Mutations in a minibinder against a GNAT family acetyltransferase

The starting design is a 93-residue minibinder that rests against a GNAT family acetyltransferase from Candidatus Rhodobacter lobularis, mainly through its second helix and C-terminal loop. All structures and binding outcomes here come from computational prediction, not measurement.

Target: MRVTGAVGRPTGLCVVKGAELEQLYVDARARRQGVARELCKDAEARIREAGHALAFLACAIGNSRARAFYEAQGWALAGNKEVLLETAEVPFPLTVWRFEKPL

Starting design: GVDFDEIDEAAEEAFGDFEAANGEKEPDPLERRAFMFELANRLHQHILLHASSPKERKRLKKRARKAVRKIAKKLGVDAPDLFGPHPFSFAQV

Co-folded model of the target and the binder:
Amino acid sequence: MRVTGAVGRPTGLCVVKGAELEQLYVDARARRQGVARELCKDAEARIREAGHALAFLACAIGNSRARAFYEAQGWALAGNKEVLLETAEVPFPLTVWRFEKPL
Amino acid sequence: GVDFDEIDEAAEEAFGDFEAANGEKEPDPLERRAFMFELANRLHQHILLHASSPKERKRLKKRARKAVRKIAKKLGVDAPDLFGPHPFSFAQV
Repeated sequence: MRVTGAVGRPTGLCVVKGAELEQLYVDARARRQGVARELCKDAEARIREAGHALAFLACAIGNSRARAFYEAQGWALAGNKEVLLETAEVPFPLTVWRFEKPL
Repeated sequence: GVDFDEIDEAAEEAFGDFEAANGEKEPDPLERRAFMFELANRLHQHILLHASSPKERKRLKKRARKAVRKIAKKLGVDAPDLFGPHPFSFAQV
């Protein structure tokens, strides 16, 4: 997990697992400061350095802000995918957007 | 630290952004469900990032569950308790 911001005042986080940009979150107070772009570039570098030629991620369908951001970073919408997400109770199927980027 | 007002504000801001992004378009059932998972995930990540102790995380998650259930009612989404041990694999901005 990678965290941005001053010590004791974090502004965002990013988790990479294998070739997946698993999580990217930016605090609302830190939006429009380039934090998301910085975290995304760092994640791509980590995935490349681990030897993966194709990075991927999932985000909510209909989240046009996220789509615009990832497309601006050179990711491409590969389509809709159904994933099983672990909730507090049972795994729950959700249709998500899958994005991919050649590294 | 994070307090209960910050959780409620984060939830209302995310819901406001969702409504604004849809404008005059009514989101379909798949988009409504995906938003509920995104909302829960953002609140979970916010708590993980800002809470100072496991005890504080537990209290804030309980508040976040309330906030998510309230919005789920408004959107007519029937979803399970979305707060598992760790956030979903979602890359959000």

In helix 2, binder Phe37 lies against target Leu85, Phe92 and Leu94, and binder Leu49 against target Val3, Pro10, Gly12, Leu13 and Tyr25. The binder's tail forms backbone hydrogen bonds with target strand residues Glu22, Leu24 and Ala58, while helix 1 makes salt bridges to target Arg29 and Arg31. Each candidate mutates the binder and is compared with the working design, the best so far.

1. With p.Ala34Trp, p.Asp81Glu and p.Gly84Arg, predicted binding is greatly reduced. Trp34 in helix 2 adds contact with target Leu94 and loop residue Arg84 pairs with target Glu86, but the binder shifts and Glu81 loses the backbone bond to target Ala88. Tryptophan may be too bulky for alanine's place.

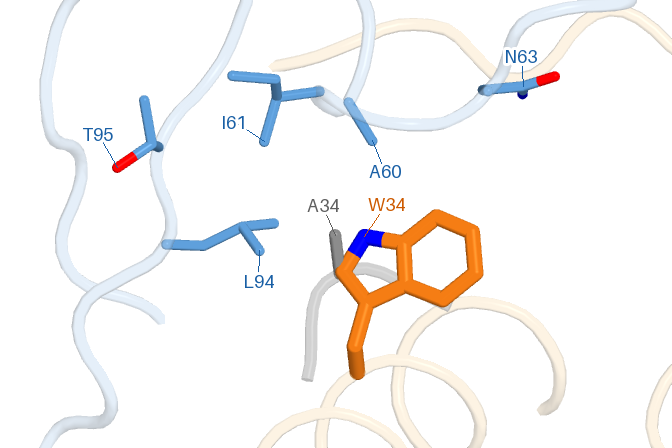
p.Ala34Trp near target Ala60 and Leu94, with the old side chain gray, the new one orange and target residues blue. Dashes in these pictures mark polar contacts in a single prediction; a bond that most other predictions lack is treated as absent in the text.

2. Combining p.Leu49Glu and p.Asp81Asn sends computed binding sharply down. The binder cannot be placed reliably, so its contacts are unknown. A charge in Leu49's largely nonpolar site is a plausible cause.

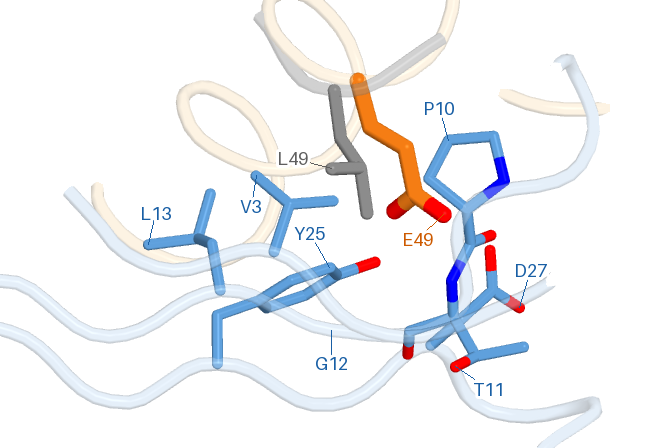
p.Leu49Glu, overlaid on the earlier pose, near target Pro10, Leu13 and Tyr25.

3. The candidate with p.Ala21Ser, p.Arg33Lys and p.Ala34Phe is predicted to bind much more weakly. Phe34 trades target Ala60 for Ile61 and Leu94, the shorter Lys33 keeps target Phe92 but loses Leu94, and Ser21 makes no lasting contact. Crowding at position 34 is again possible.

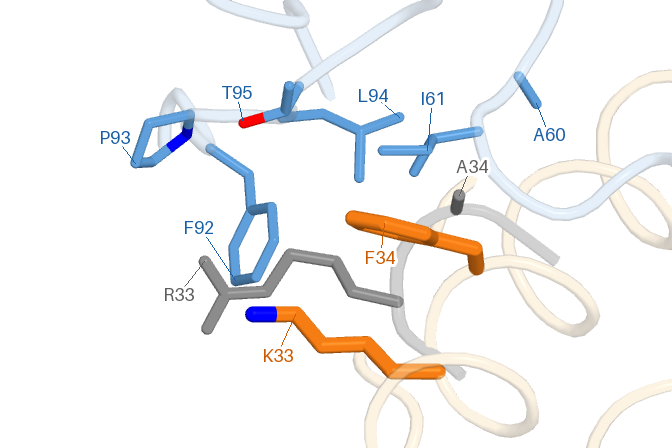
p.Ala34Phe and p.Arg33Lys near target Ala60, Ile61, Phe92 and Leu94.

4. For p.Arg42Trp, p.Gln45Asn and p.Ala91Trp, the predicted effect is negative. In helix 2, Trp42 removes a like-charge approach to target Arg31 and Arg65, and Asn45 still bonds to target Gln23. In the tail, however, Trp91 loses alanine's hydrogen bonds to target Ala58 and Tyr70, suggesting that the large ring does not fit.

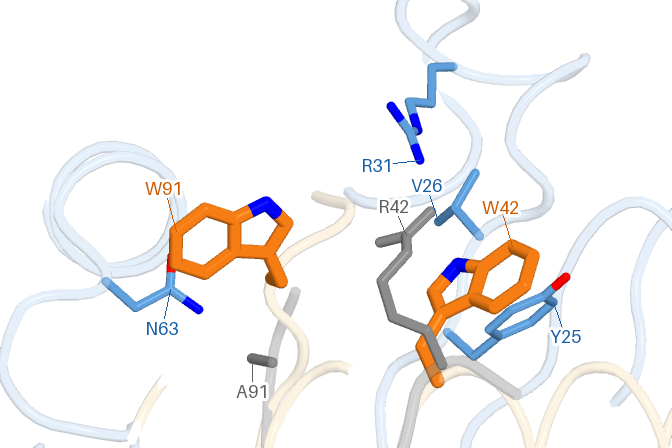
p.Ala91Trp and p.Arg42Trp near target Tyr25, Arg31 and Asn63, with the old binder overlaid on the new pose.

5. Introducing p.Leu30Tyr and p.Val93Ile reduces predicted binding. Tyr30 in helix 2 reaches target Phe92 and Thr95, and terminal Ile93 retains valine's nonpolar partners. Losses elsewhere, including binder Ala34's contact with target Ala60 and the salt bridge to target Arg31, may outweigh the gains.

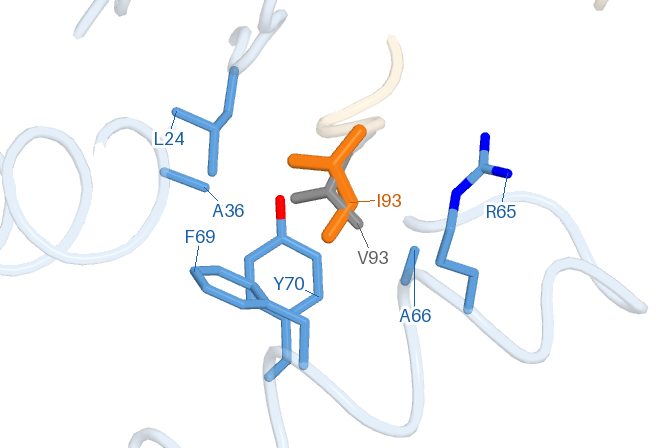
p.Val93Ile near target Leu24, Ala66 and Phe69.

6. After p.Asp81Gln, p.Phe83Trp and p.Gly84Val, predicted binding is essentially unchanged, and the working design stays. Gln81 exchanges the backbone bond to target Ala88 for a hydrogen bond to target Glu89. Loop positions 83 and 84 go from grazing the target to lacking stable contact, which may explain their tolerance.

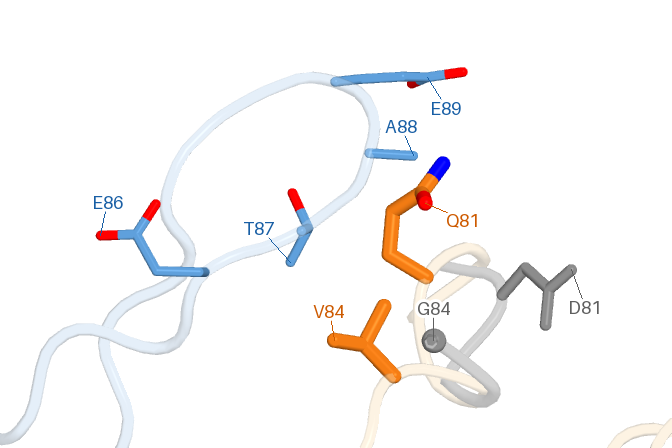
p.Asp81Gln and p.Gly84Val near target Thr87, Ala88 and Glu89.

7. With p.Leu30Lys and p.Glu38Phe, computed binding goes down. Lys30 finds no regular partner. Phe38 in helix 2 still meets target Ala60, but its ring cannot replace glutamate's hydrogen bond to target Asn63, a possible reason for the decline.

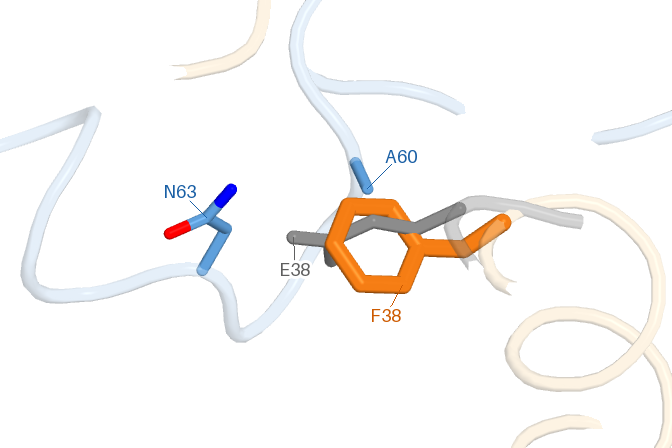
p.Glu38Phe near target Ala60 and Asn63.

8. The pair p.Glu31Val and p.Ala34Ile has a strongly negative predicted effect. Val31 in helix 2 loses target Ile61, and Ile34 meets target Leu94 instead of Ala60. Both changes appear to loosen the helix's fit against this target loop.

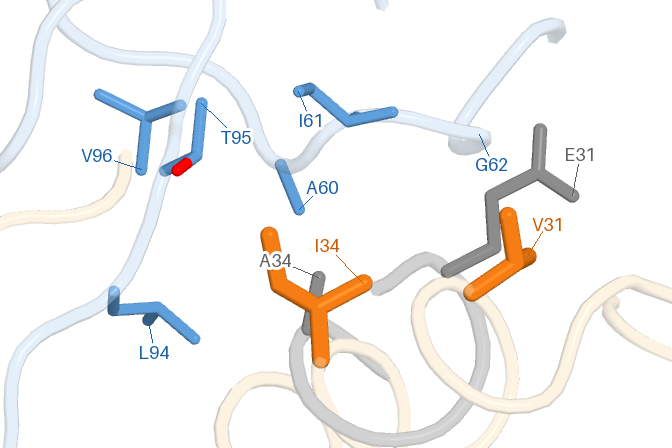
p.Ala34Ile and p.Glu31Val near target Ala60, Ile61 and Leu94.

9. Carrying p.Leu49His, p.Phe83Asn and p.Val93Ile, the binder is predicted to bind more weakly. The more polar His49 loses target Val3 and Gly12, Ile93 loses target Leu24 and Ala66, and Asn83 has no lasting contact. Poorer filling of either nonpolar site could be responsible.

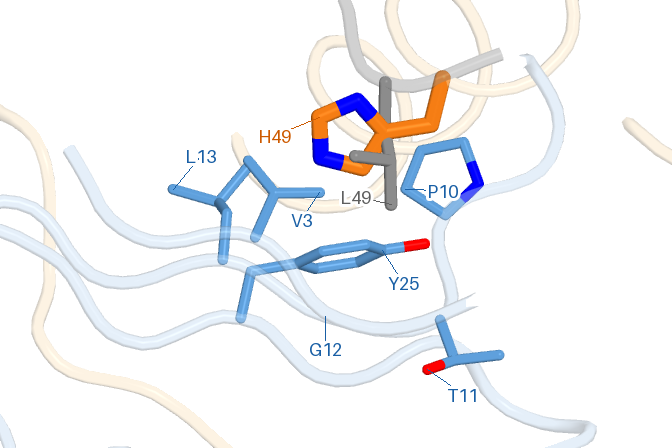
p.Leu49His near target Val3, Pro10, Leu13 and Tyr25.

10. Predicted binding falls steeply with p.Leu49Ala, p.Pro87Leu and p.Ala91Phe. No dependable pose emerges. Alanine may underfill the Leu49 site, phenylalanine may crowd the tail beside target Ala58, and binder Pro87 no longer stiffens the loop near target Gln23.

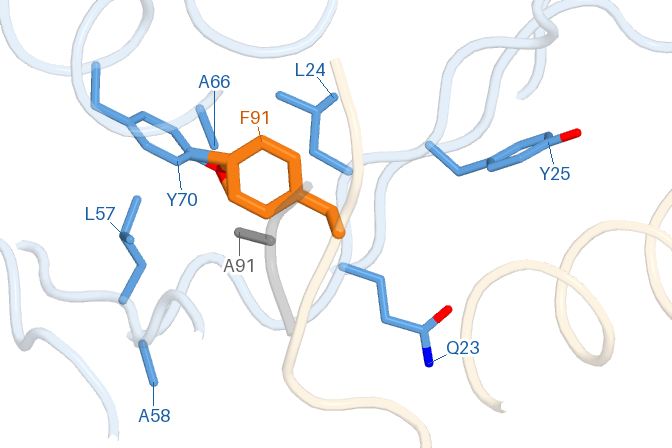
p.Ala91Phe near target Leu57, Ala58 and Tyr70.

11. With p.Arg33Lys, p.Phe37Leu and p.Leu82Phe, computed binding drops markedly. The binder's position becomes uncertain. Leu82 was peripheral, whereas Arg33 and Phe37 both covered target Phe92 and Leu94, so shrinking them plausibly exposes that hydrophobic patch.

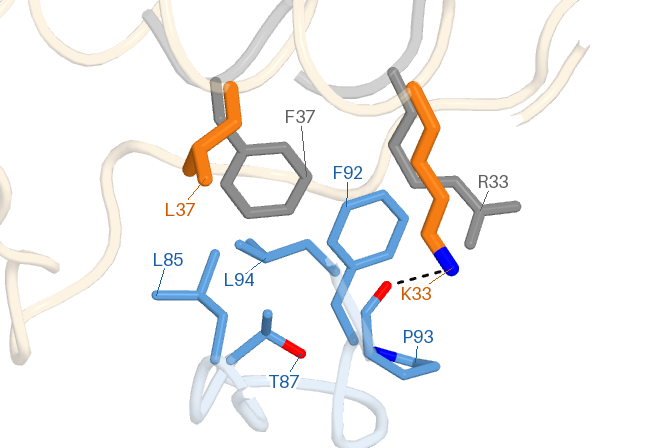
p.Phe37Leu and p.Arg33Lys near target Leu85, Phe92 and Leu94.

12. With p.Phe88Leu and p.Phe90Leu, predicted binding is improved, and this candidate becomes the working design. Leu88 keeps only target Thr87. Leu90 preserves the backbone bond to target Glu22 and contact with Leu94, while exchanging target Val96 for Ala58 and Leu85. Smaller, nonaromatic side chains may seat the tail better, though neither mutation is tested alone.

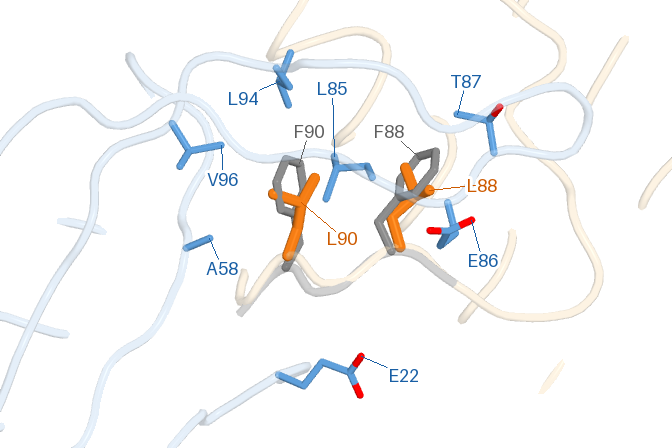
p.Phe90Leu and p.Phe88Leu near target Glu22, Ala58, Leu85 and Thr87.

13. Adding p.Glu6Met, p.Leu49Trp and p.Leu82Ile greatly reduces predicted binding. Met6 in helix 1 gives up the salt bridge to target Arg29. Trp49 reaches target Met1 and Val3 but leaves Thr11, Gly12 and Tyr25, suggesting a poorer shape match. Ile82 meets target Thr87, while neighbouring loop contacts disappear.

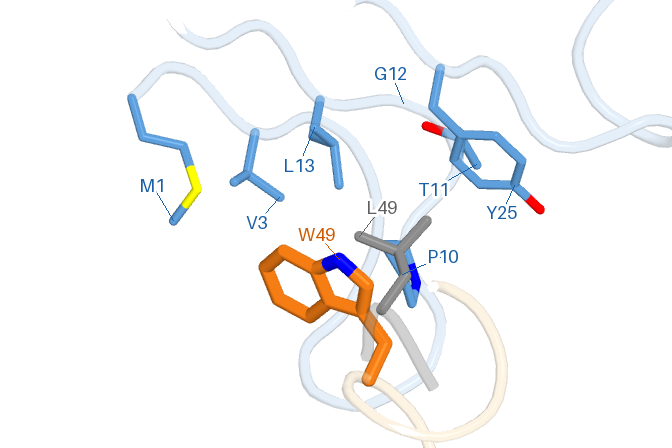
p.Leu49Trp near target Met1, Val3, Pro10 and Tyr25.

14. The predicted effect of p.Glu38Lys, p.Leu49Ala and p.Pro85Val is strongly negative. The complex is too uncertain to read contacts. Pro85 had no regular partner, so suspicion falls on underfilling the Leu49 site or reversing the charge beside target Asn63.

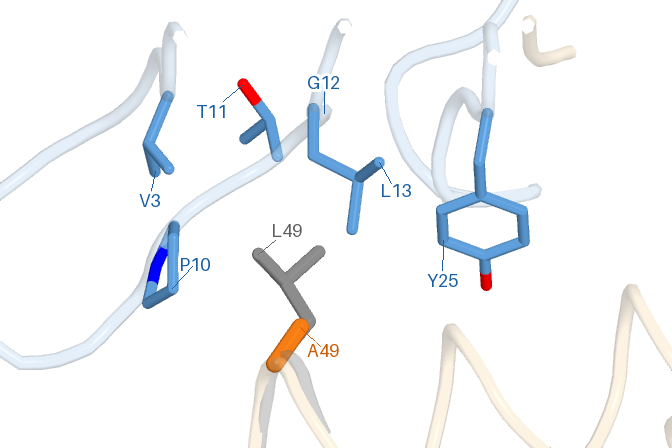
p.Leu49Ala, overlaid on the earlier pose, near target Pro10, Leu13 and Tyr25.

15. Computed binding goes down with p.Glu31Trp and p.Asp81Gln. Trp31 adds target Gly62 to its Ile61 contact, but binder Ala34 loses target Ala60. Gln81 keeps the backbone bond to target Ala88 and loses that to Glu89. Since Gln81 was tolerated in candidate 6, the bulky tryptophan is the likelier cause.

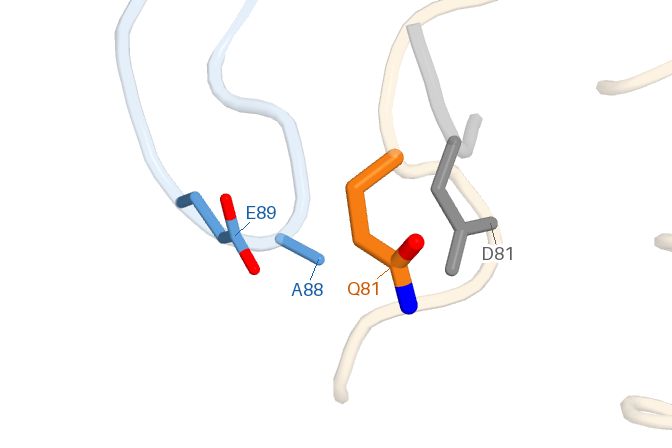
p.Asp81Gln near target Ala88 and Glu89.

16. Together, p.Glu13Lys, p.Phe37Leu and p.Pro80Ile give much weaker predicted binding. Leu37 retains target Leu94 but loses Leu85 and Phe92, suggesting that an aromatic ring spans this patch better. Lys13 has no stable partner, and Ile80 still meets target Phe92, although binder Asp81 loses its backbone bond to target Ala88.

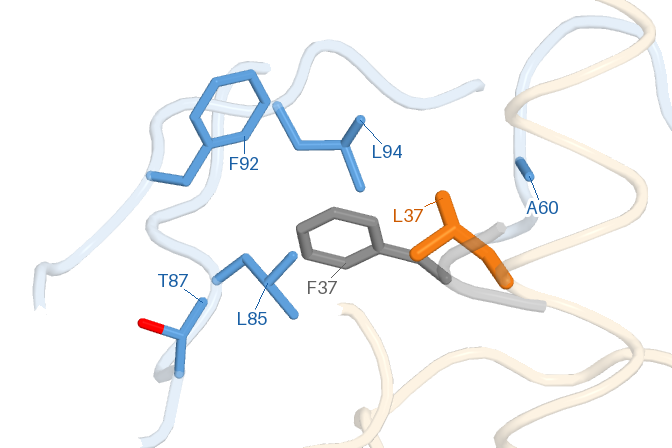
p.Phe37Leu near target Leu85, Phe92 and Leu94.

17. With p.Ala34Leu, p.Pro80Phe and p.Gly84Ile, computed binding is far lower. No trustworthy placement is found. The result fits the earlier enlargements of Ala34, but replacing proline and glycine could also reshape the loop.

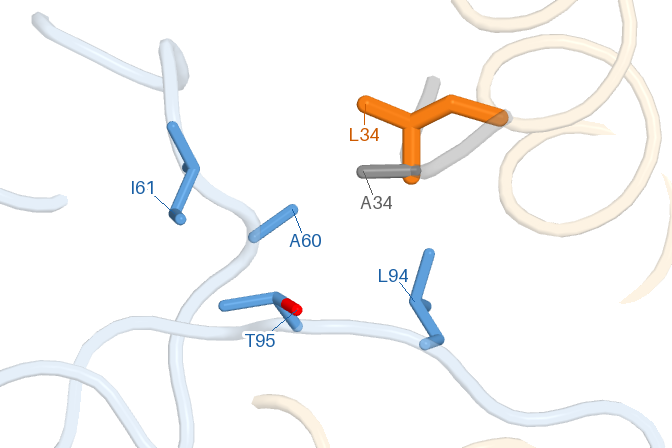
p.Ala34Leu near target Ala60, Ile61 and Leu94.

18. The candidate with p.Glu13Asp, p.Lys25Arg and p.Gln92Val is predicted to bind more tightly and becomes the working design. Asp13 and Arg25 make no lasting target contact, and Val92 keeps the backbone bond to target Leu24. Elsewhere, binder Arg42 gains target Tyr25, while binder Leu90 trades target Leu85 and Leu94 for Cys59. Valine's preference for extended backbones may help, but the contacts do not clearly explain the gain.

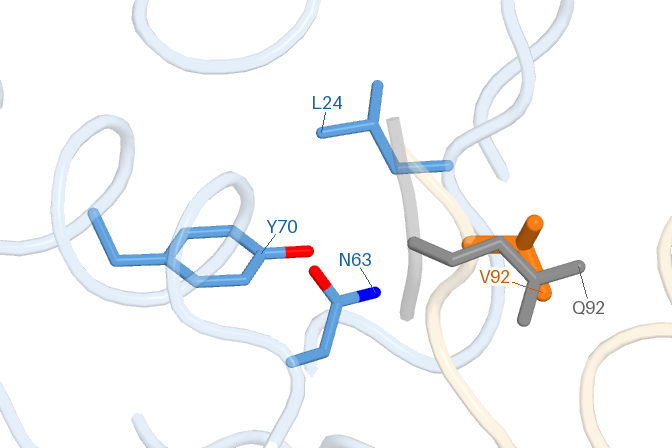
p.Gln92Val near target Leu24, Asn63 and Tyr70.

Candidate 18 is the best design overall, with a confidently modelled interface and better predicted binding than the start. It carries p.Glu13Asp, p.Lys25Arg, p.Phe88Leu, p.Phe90Leu and p.Gln92Val.

Final design: GVDFDEIDEAAEDAFGDFEAANGEREPDPLERRAFMFELANRLHQHILLHASSPKERKRLKKRARKAVRKIAKKLGVDAPDLFGPHPLSLAVV

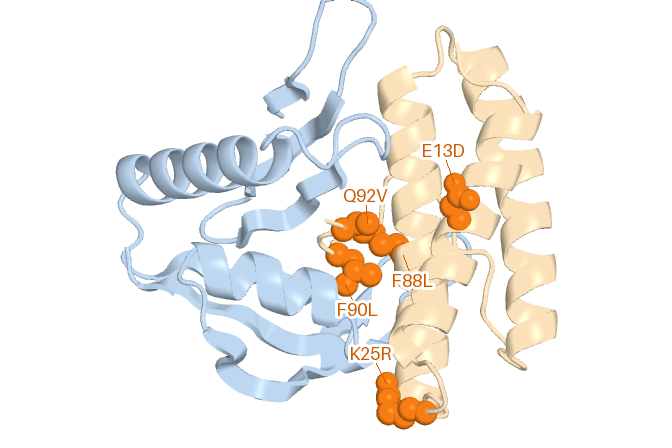
The final complex, with the target pale blue, the binder pale orange and side chains that differ from the start as orange spheres.

Because mutations came in groups, preferences at single positions are inferred. In binder helix 2, the predictions favor leucine at 49 against target Pro10, Leu13 and Tyr25, phenylalanine at 37 and arginine at 33 over target Phe92 and Leu94, and a small alanine at 34 beside target Ala60. They also favor retaining the polar links from binder Glu6 to target Arg29 and binder Glu38 to target Asn63.

In the binder's tail, the predictions favor backbone bonds from positions 90 to 92 to target Glu22, Ala58 and Leu24, with modest nonpolar side chains: Leu88, Leu90, Ala91, Val92 and Val93. They argue against added bulk at binder positions 34 and 91, a smaller residue at 37, and polar, tiny or oversized replacements at 49.